Side-chain swaps in a nanobody designed against quinol monooxygenase YgiN

The target was quinol monooxygenase YgiN from Frondihabitans.

Target sequence: MTMTVLLEMTLNTDVAGATEVIREVLTQTRDREGNTGIDILIDDDDPSKIVIVESWATVEARTAYAEWRQTPEGANRLGSIMAAPPVFRTFTEGIEL

Starting nanobody sequence: QVQLVESGGGLVQAGGSLRLSCAASGSISSPNEVGWYRQAPGKERELVAAITSGGSTLYADSVKGRFTISRDNAKNTVYLQMNSLKPEDTAVYYCNFDEFLYDDGRERFYFYWGKGTPVTVSS

Every structure and binding outcome described here was computationally predicted, and none was measured.

Trial 1 combined P31S in CDR1 with E107L in CDR3. In the prediction, this mutant looked like a large step backward. In the starting design, which served as the first baseline, binder P31 had grazed target Q70, while binder E107 had formed a salt bridge with target R62 and rested against F88. The mutant could not be placed reliably on the target. Leucine cannot pair with arginine, which may have contributed, but the two swaps were not tested separately.

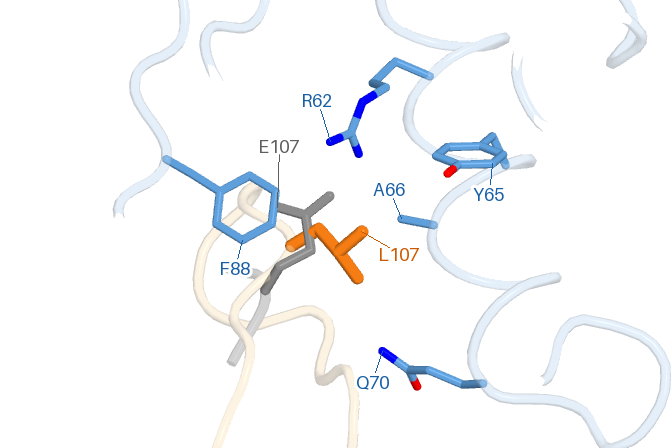
E107L is shown with the old side chain in gray, the new one in orange, and target R62, Y65, A66, Q70 and F88 in blue. Throughout, dashed lines are the polar contacts of just the one model drawn; only those that persist from model to model count as bonds in the text.

Trial 2 made the single swap E107D. This form of the binder was predicted to grip the target more tightly, and it became the baseline. Aspartate, one methylene shorter than glutamate, kept both the bridge to target R62 and the contact with F88. Elsewhere, binder N32 and T52 met target A75 and binder F100 reached target A66, although binder Y102 left target E67 and binder F109 left target F88. The shorter acid may have let the loops settle more comfortably without giving up the charge pair.

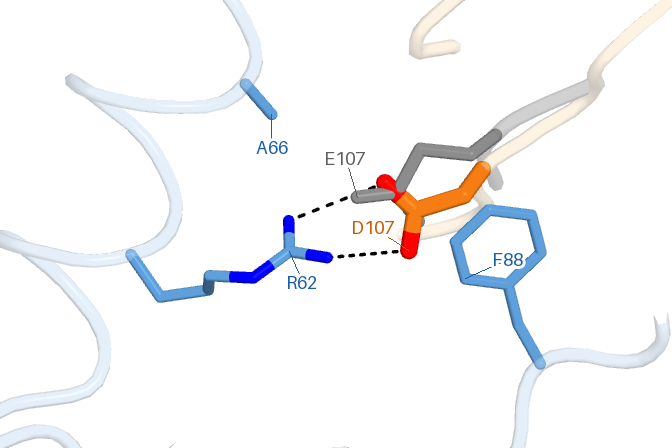
E107D is shown with target R62, A66 and F88.

Trial 3 paired F100H with D107V, both in CDR3. When binding to the target was assessed, the variant was predicted to bind far less strongly than the baseline. Binder F100 had lain against target A66, R69 and Q70, and binder D107 had paired with target R62, but the variant yielded no dependable pose. As in trial 1, a hydrophobic residue at 107 accompanied the collapse, though the smaller, more polar ring at 100 could also have been responsible.

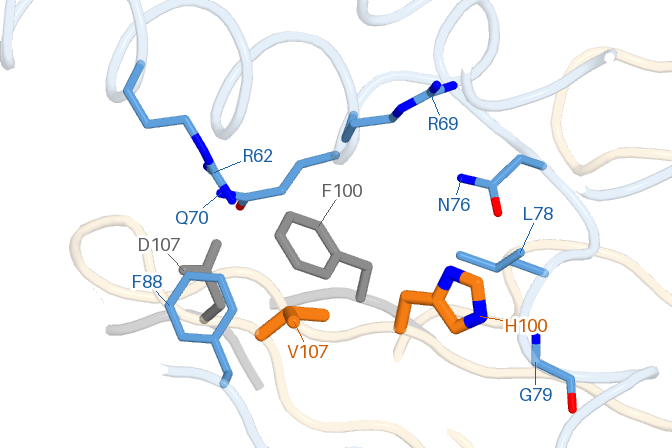
F100H and D107V are shown with target residues including R62, R69, Q70 and F88.

Trial 4 introduced Y102W and F109L in CDR3. With both swaps, the binder's affinity was expected to fall, and neither was kept. W102 still lay on target T63 and A66 and kept its backbone hydrogen bond to Q70, but it lacked the tyrosine's hydrogen bond to T63. Binder L109 touched target M82 and P86 without reaching L78 and G79 as phenylalanine had. The pose also shifted, and framework residue Y37 of the binder lost its hold on target S80.

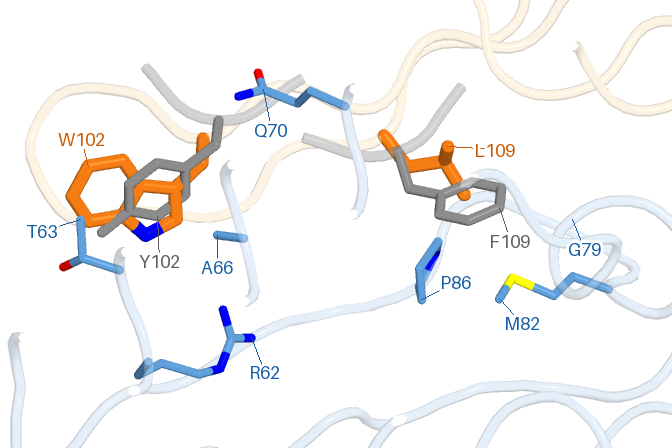
Y102W and F109L are shown with target residues including T63, A66, Q70, M82 and P86.

Trial 5 tested F109L alone. The computed change in binding was essentially none, and the baseline stood. Leucine again gave up target L78 and G79, and binder Y37 again left target S80, while binder T52 and L58 gained contact with target N76 and R77, respectively. The decline in trial 4 therefore pointed to Y102W, alone or in combination, possibly through the missing bond to target T63.

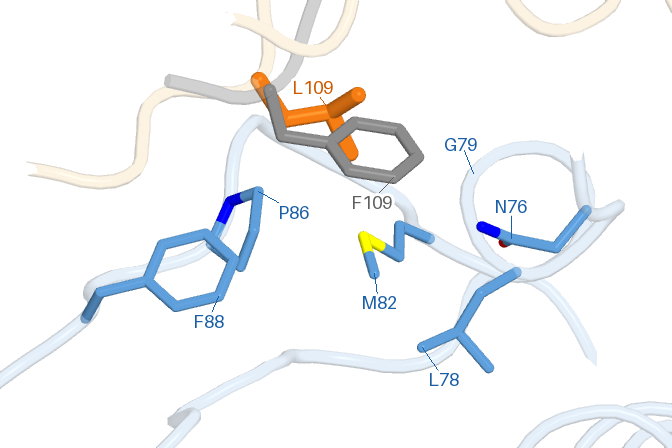
F109L is shown with target N76, L78, G79, M82, P86 and F88.

Trial 6 tried F109W. By the model's reckoning, this variant was a stronger binder, and it became the baseline. Tryptophan retained target L78, M82 and P86, gave up G79, and extended to N76 and F88. New backbone-mediated hydrogen bonds joined binder S30, Y37 and T57 to target Q70, S80 and R77, respectively, with Y37 losing its earlier contacts to S80. The broad indole probably covered this largely hydrophobic patch better than phenylalanine or leucine could.

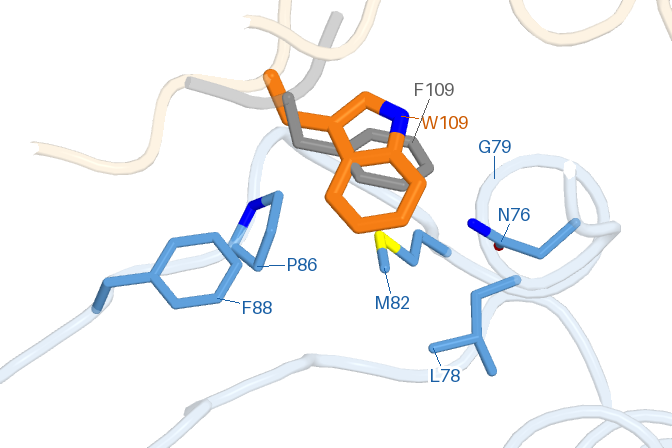
F109W is shown with target N76, L78, G79, M82, P86 and F88.

Trial 7 placed S56R in CDR2. In the prediction, the mutant looked like a wash, and it was not kept. Serine had only brushed target R77. Arginine formed a salt bridge with target E24 but also brought its positive charge near R77, so attraction and repulsion may have cancelled.

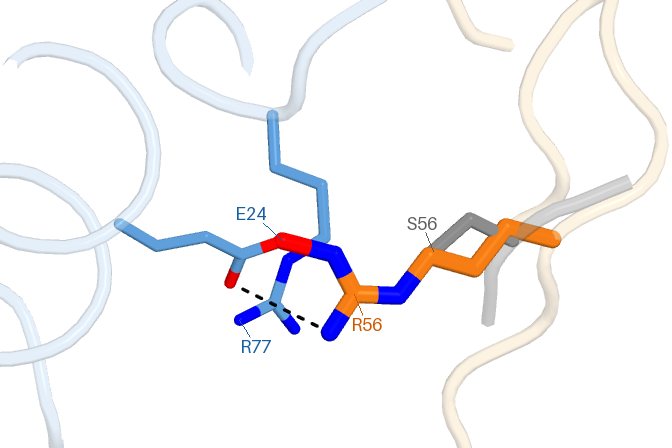
S56R is shown with target E24 and R77.

Trial 8 made the swap D107G. This form was predicted to grip the target less tightly and was set aside. Without a side chain, position 107 lost the bridge to target R62 and most of its contact with F88, and binder T57 and L58 let go of target R77. The absence of a partner for R62 was a likely cause, perhaps compounded by a more flexible loop.

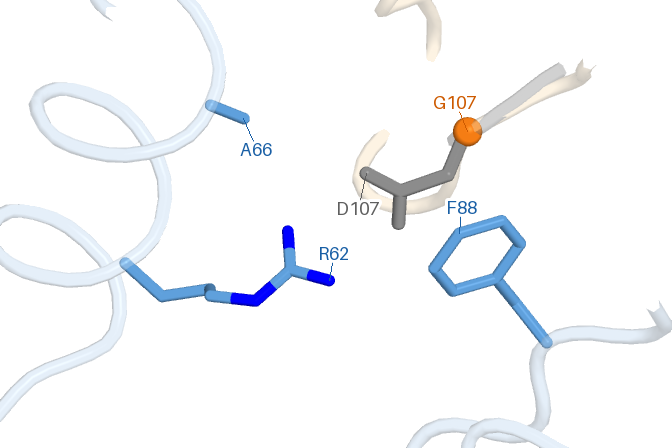
D107G is shown with target R62, A66 and F88.

Trial 9 combined S30A in CDR1 with D98N in CDR3. Assessed for binding, the variant was predicted to bind about as strongly as the baseline, which was retained. A30 rested against target Q70 in place of serine's hydrogen bond to that residue's backbone. Binder N98, like the aspartate, only skimmed the target around G79, while binder E33 gained a hydrogen bond to target S80. Neither the hydroxyl at 30 nor the charge at 98 appeared essential.

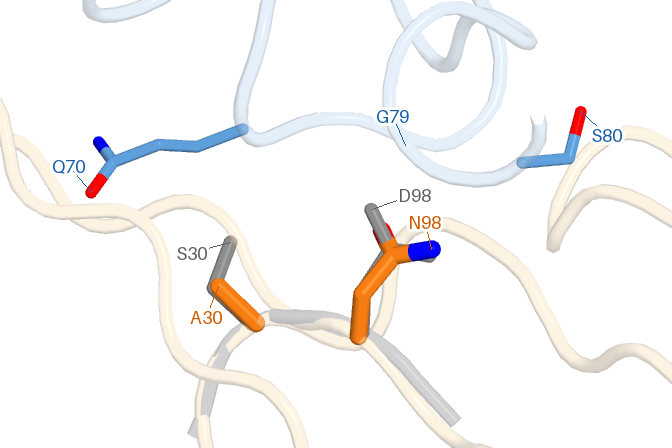
S30A and D98N are shown with target Q70, G79 and S80.

Trial 10 introduced L101S in CDR3. With this swap, affinity was expected to hold steady, and the baseline did not change. Both leucine and serine made only glancing contact with target Q70, suggesting that this side chain contributed little despite lying between two interface aromatics.

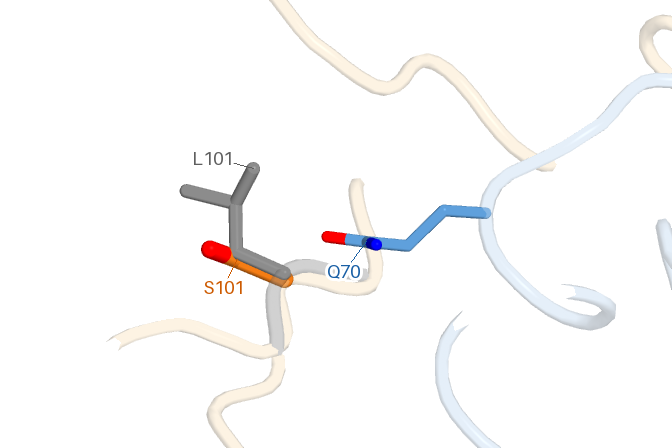
L101S is shown with target Q70.

Trial 11 tested D107N. The computed change in binding was negligible, and aspartate stayed. Asparagine replaced the salt bridge to target R62 with a hydrogen bond and still leaned on F88. Taken with the glycine result, this suggested that a short polar partner for R62 mattered more than a formal charge.

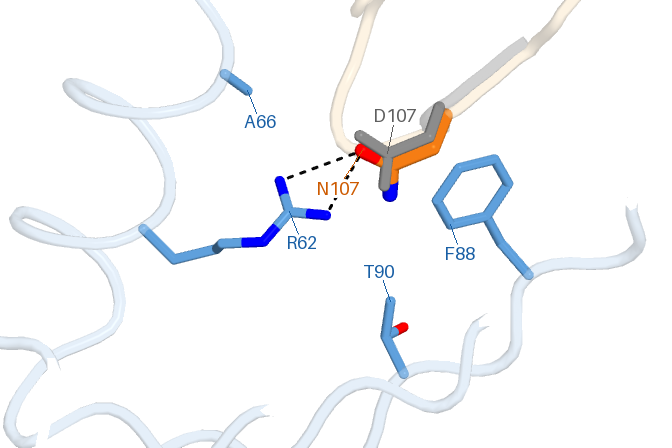
D107N is shown with target R62, A66, F88 and T90.

Trial 12 paired G54K with S56P in CDR2. As the model judged it, the variant was a weaker binder than the baseline, and it was dropped. G54 had lightly touched target P72 and A75, whereas lysine lay against target E73. Binder P56 scarcely met target E24 and R77, and the backbone of neighboring binder T57 lost its hydrogen bond to R77. That bond had also disappeared without penalty in trial 11, so loop strain from removing a glycine and adding a proline was a possible, though untested, explanation.

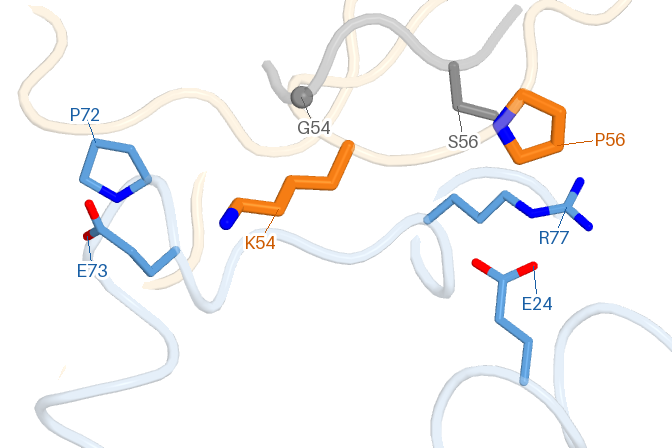
G54K and S56P are shown with target E24, P72, E73 and R77, with the old binder laid onto the new pose.

Trial 13 combined T52N in CDR2 with L101Y in CDR3. The modelled mutant looked like a step backward and was not kept. T52 had skirted target A75, N76 and R77, and asparagine settled against A75, while binder position 101 remained marginal to target Q70. Binder E33 gained a salt bridge with target R77, but binder S30 lost its bond to target Q70 and binder W109 left target N76. These mixed changes did not clearly explain the decline or assign it to either swap.

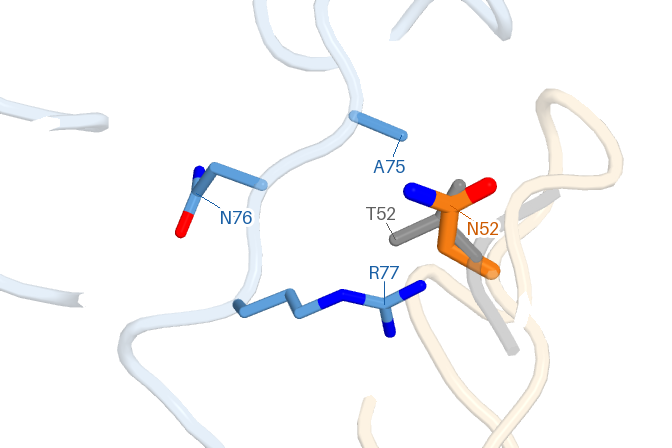
T52N is shown with target A75, N76 and R77.

Trial 14 placed E33W in CDR1. This form was predicted to grip the target about as tightly as the baseline, which stood. Glutamate had rested on target R77 alone, whereas tryptophan spread across A75, N76 and R77 and hydrogen-bonded to the A75 backbone. Binder T57 and L58 lost target R77, however, and binder Y37 lost its bond to target S80. The large ring seemed to have traded one set of contacts for another.

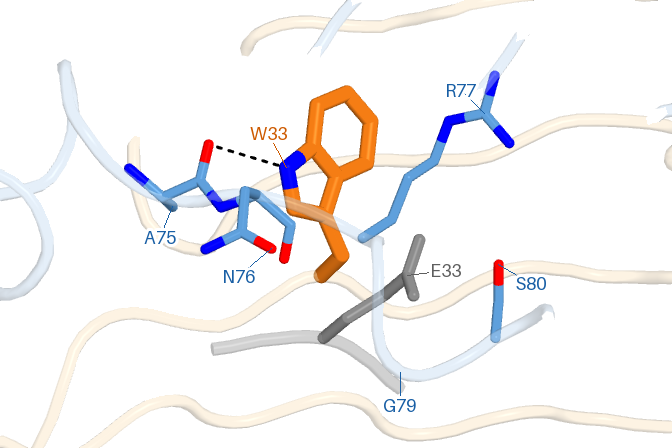
E33W is shown with target A75, N76, R77, G79 and S80.

Trial 15 paired E33L with D98N. On assessment, the variant was predicted to bind more strongly than the baseline, and both swaps were carried forward. L33 kept the contact with target R77 and added G79 and S80, while binder position 98 still only grazed target G79. Binder N32 and F111 gained target A75 and A84, respectively, although binder S30 and T57 lost their hydrogen bonds. A closer fit of leucine, or the removal of two acids near the same target segment, might have helped. D98N had appeared in the neutral trial 9, but neither swap was tested alone.

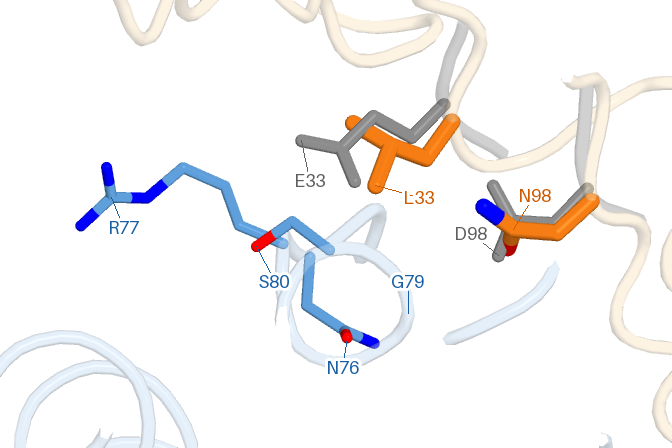
E33L and D98N are shown with target N76, R77, G79 and S80.

Trial 16 introduced D107E, restoring the starting residue. With glutamate in place, affinity was expected to fall, so aspartate was retained. The bridge to target R62 and the contact with F88 survived, but binder F100 left target A66 and binder W109 left target L78. This mirrored trial 2 and supported the inference that side-chain length at 107 influenced how the rest of CDR3 was seated.

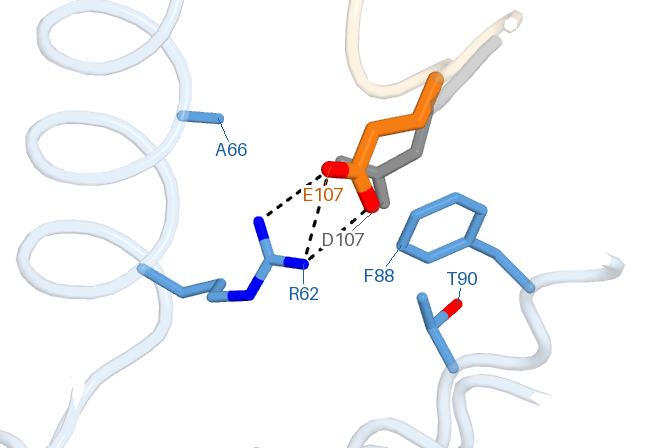
D107E is shown with target R62, A66, F88 and T90.

Trial 17 tested L33A. The computed binding showed no appreciable change, and leucine stayed. Alanine withdrew from target R77 and G79 and hardly reached S80, while binder T52 moved against target R77 and binder S30 regained its bond to the target Q70 backbone. Leucine's contacts thus appeared replaceable, which argued against their being the whole reason for the gain in trial 15.

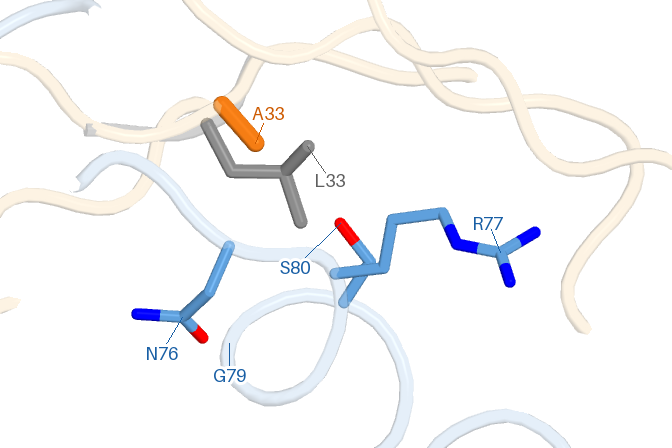
L33A is shown with target N76, R77, G79 and S80.

Trial 18 combined S30T with F100Y. By the model's reckoning, the variant was a stronger binder than the baseline, and both swaps were kept. Binder position 30 had no consistent target contact before or after. Y100 remained against target R69 and Q70 but no longer met A66, and its hydroxyl showed no hydrogen bond to the target. Binder N32 also left target A75, and binder Y37 lost its bond to target S80. The contacts did not account for the gain, and neither swap could be credited alone.

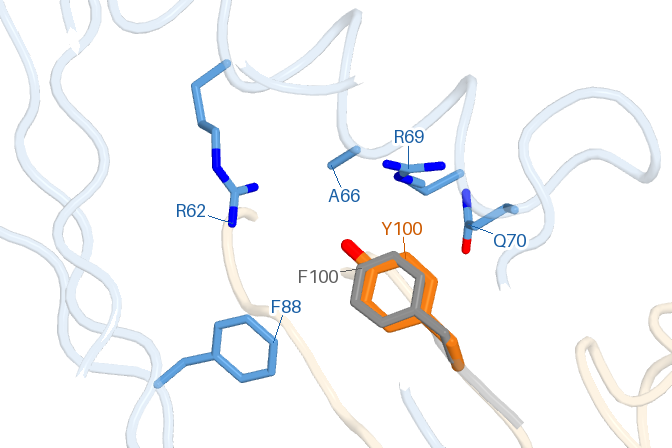
F100Y is shown with target R62, A66, R69, Q70 and F88.

The design from trial 18 was the best overall, carrying S30T, E33L, D98N, F100Y, E107D and F109W. It was predicted to bind far better than the starting nanobody, and its interface was modelled with confidence.

Final nanobody sequence: QVQLVESGGGLVQAGGSLRLSCAASGSISTPNLVGWYRQAPGKERELVAAITSGGSTLYADSVKGRFTISRDNAKNTVYLQMNSLKPEDTAVYYCNFNEYLYDDGRDRWYFYWGKGTPVTVSS

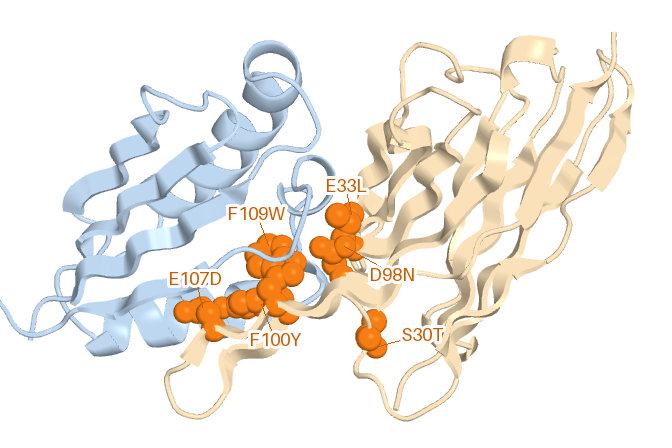
The whole final complex is shown with the target in pale blue, the binder in pale orange, and the side chains that differ from the start as orange spheres.

Overall, the predictions favored an interface carried mainly by CDR3. Binder position 107 called for a short polar side chain facing target R62 and F88, with aspartate and asparagine performing alike. Tryptophan was preferred at binder 109, over target M82, P86 and F88, beside the unaltered binder F111 on target M82, A84 and P85. Aromatic rings at binder 100 and 102 covered the target helix from T63 to Q70, and the best design had tyrosine at both, with Y102 hydrogen-bonded to target T63. Binder L33, T52 and L58 lined the target stretch from A75 to S80, where alanine served about as well as leucine at 33.

The predictions disfavored glutamate or glycine at binder 107, and both variants with a hydrophobic residue there fared far worse, although each carried a second swap. They also argued against Y102W, at least alongside F109L, and against the pairs G54K with S56P and T52N with L101Y. Added contacts brought no predicted benefit when they placed a positive charge near target R77 or came at the expense of existing ones.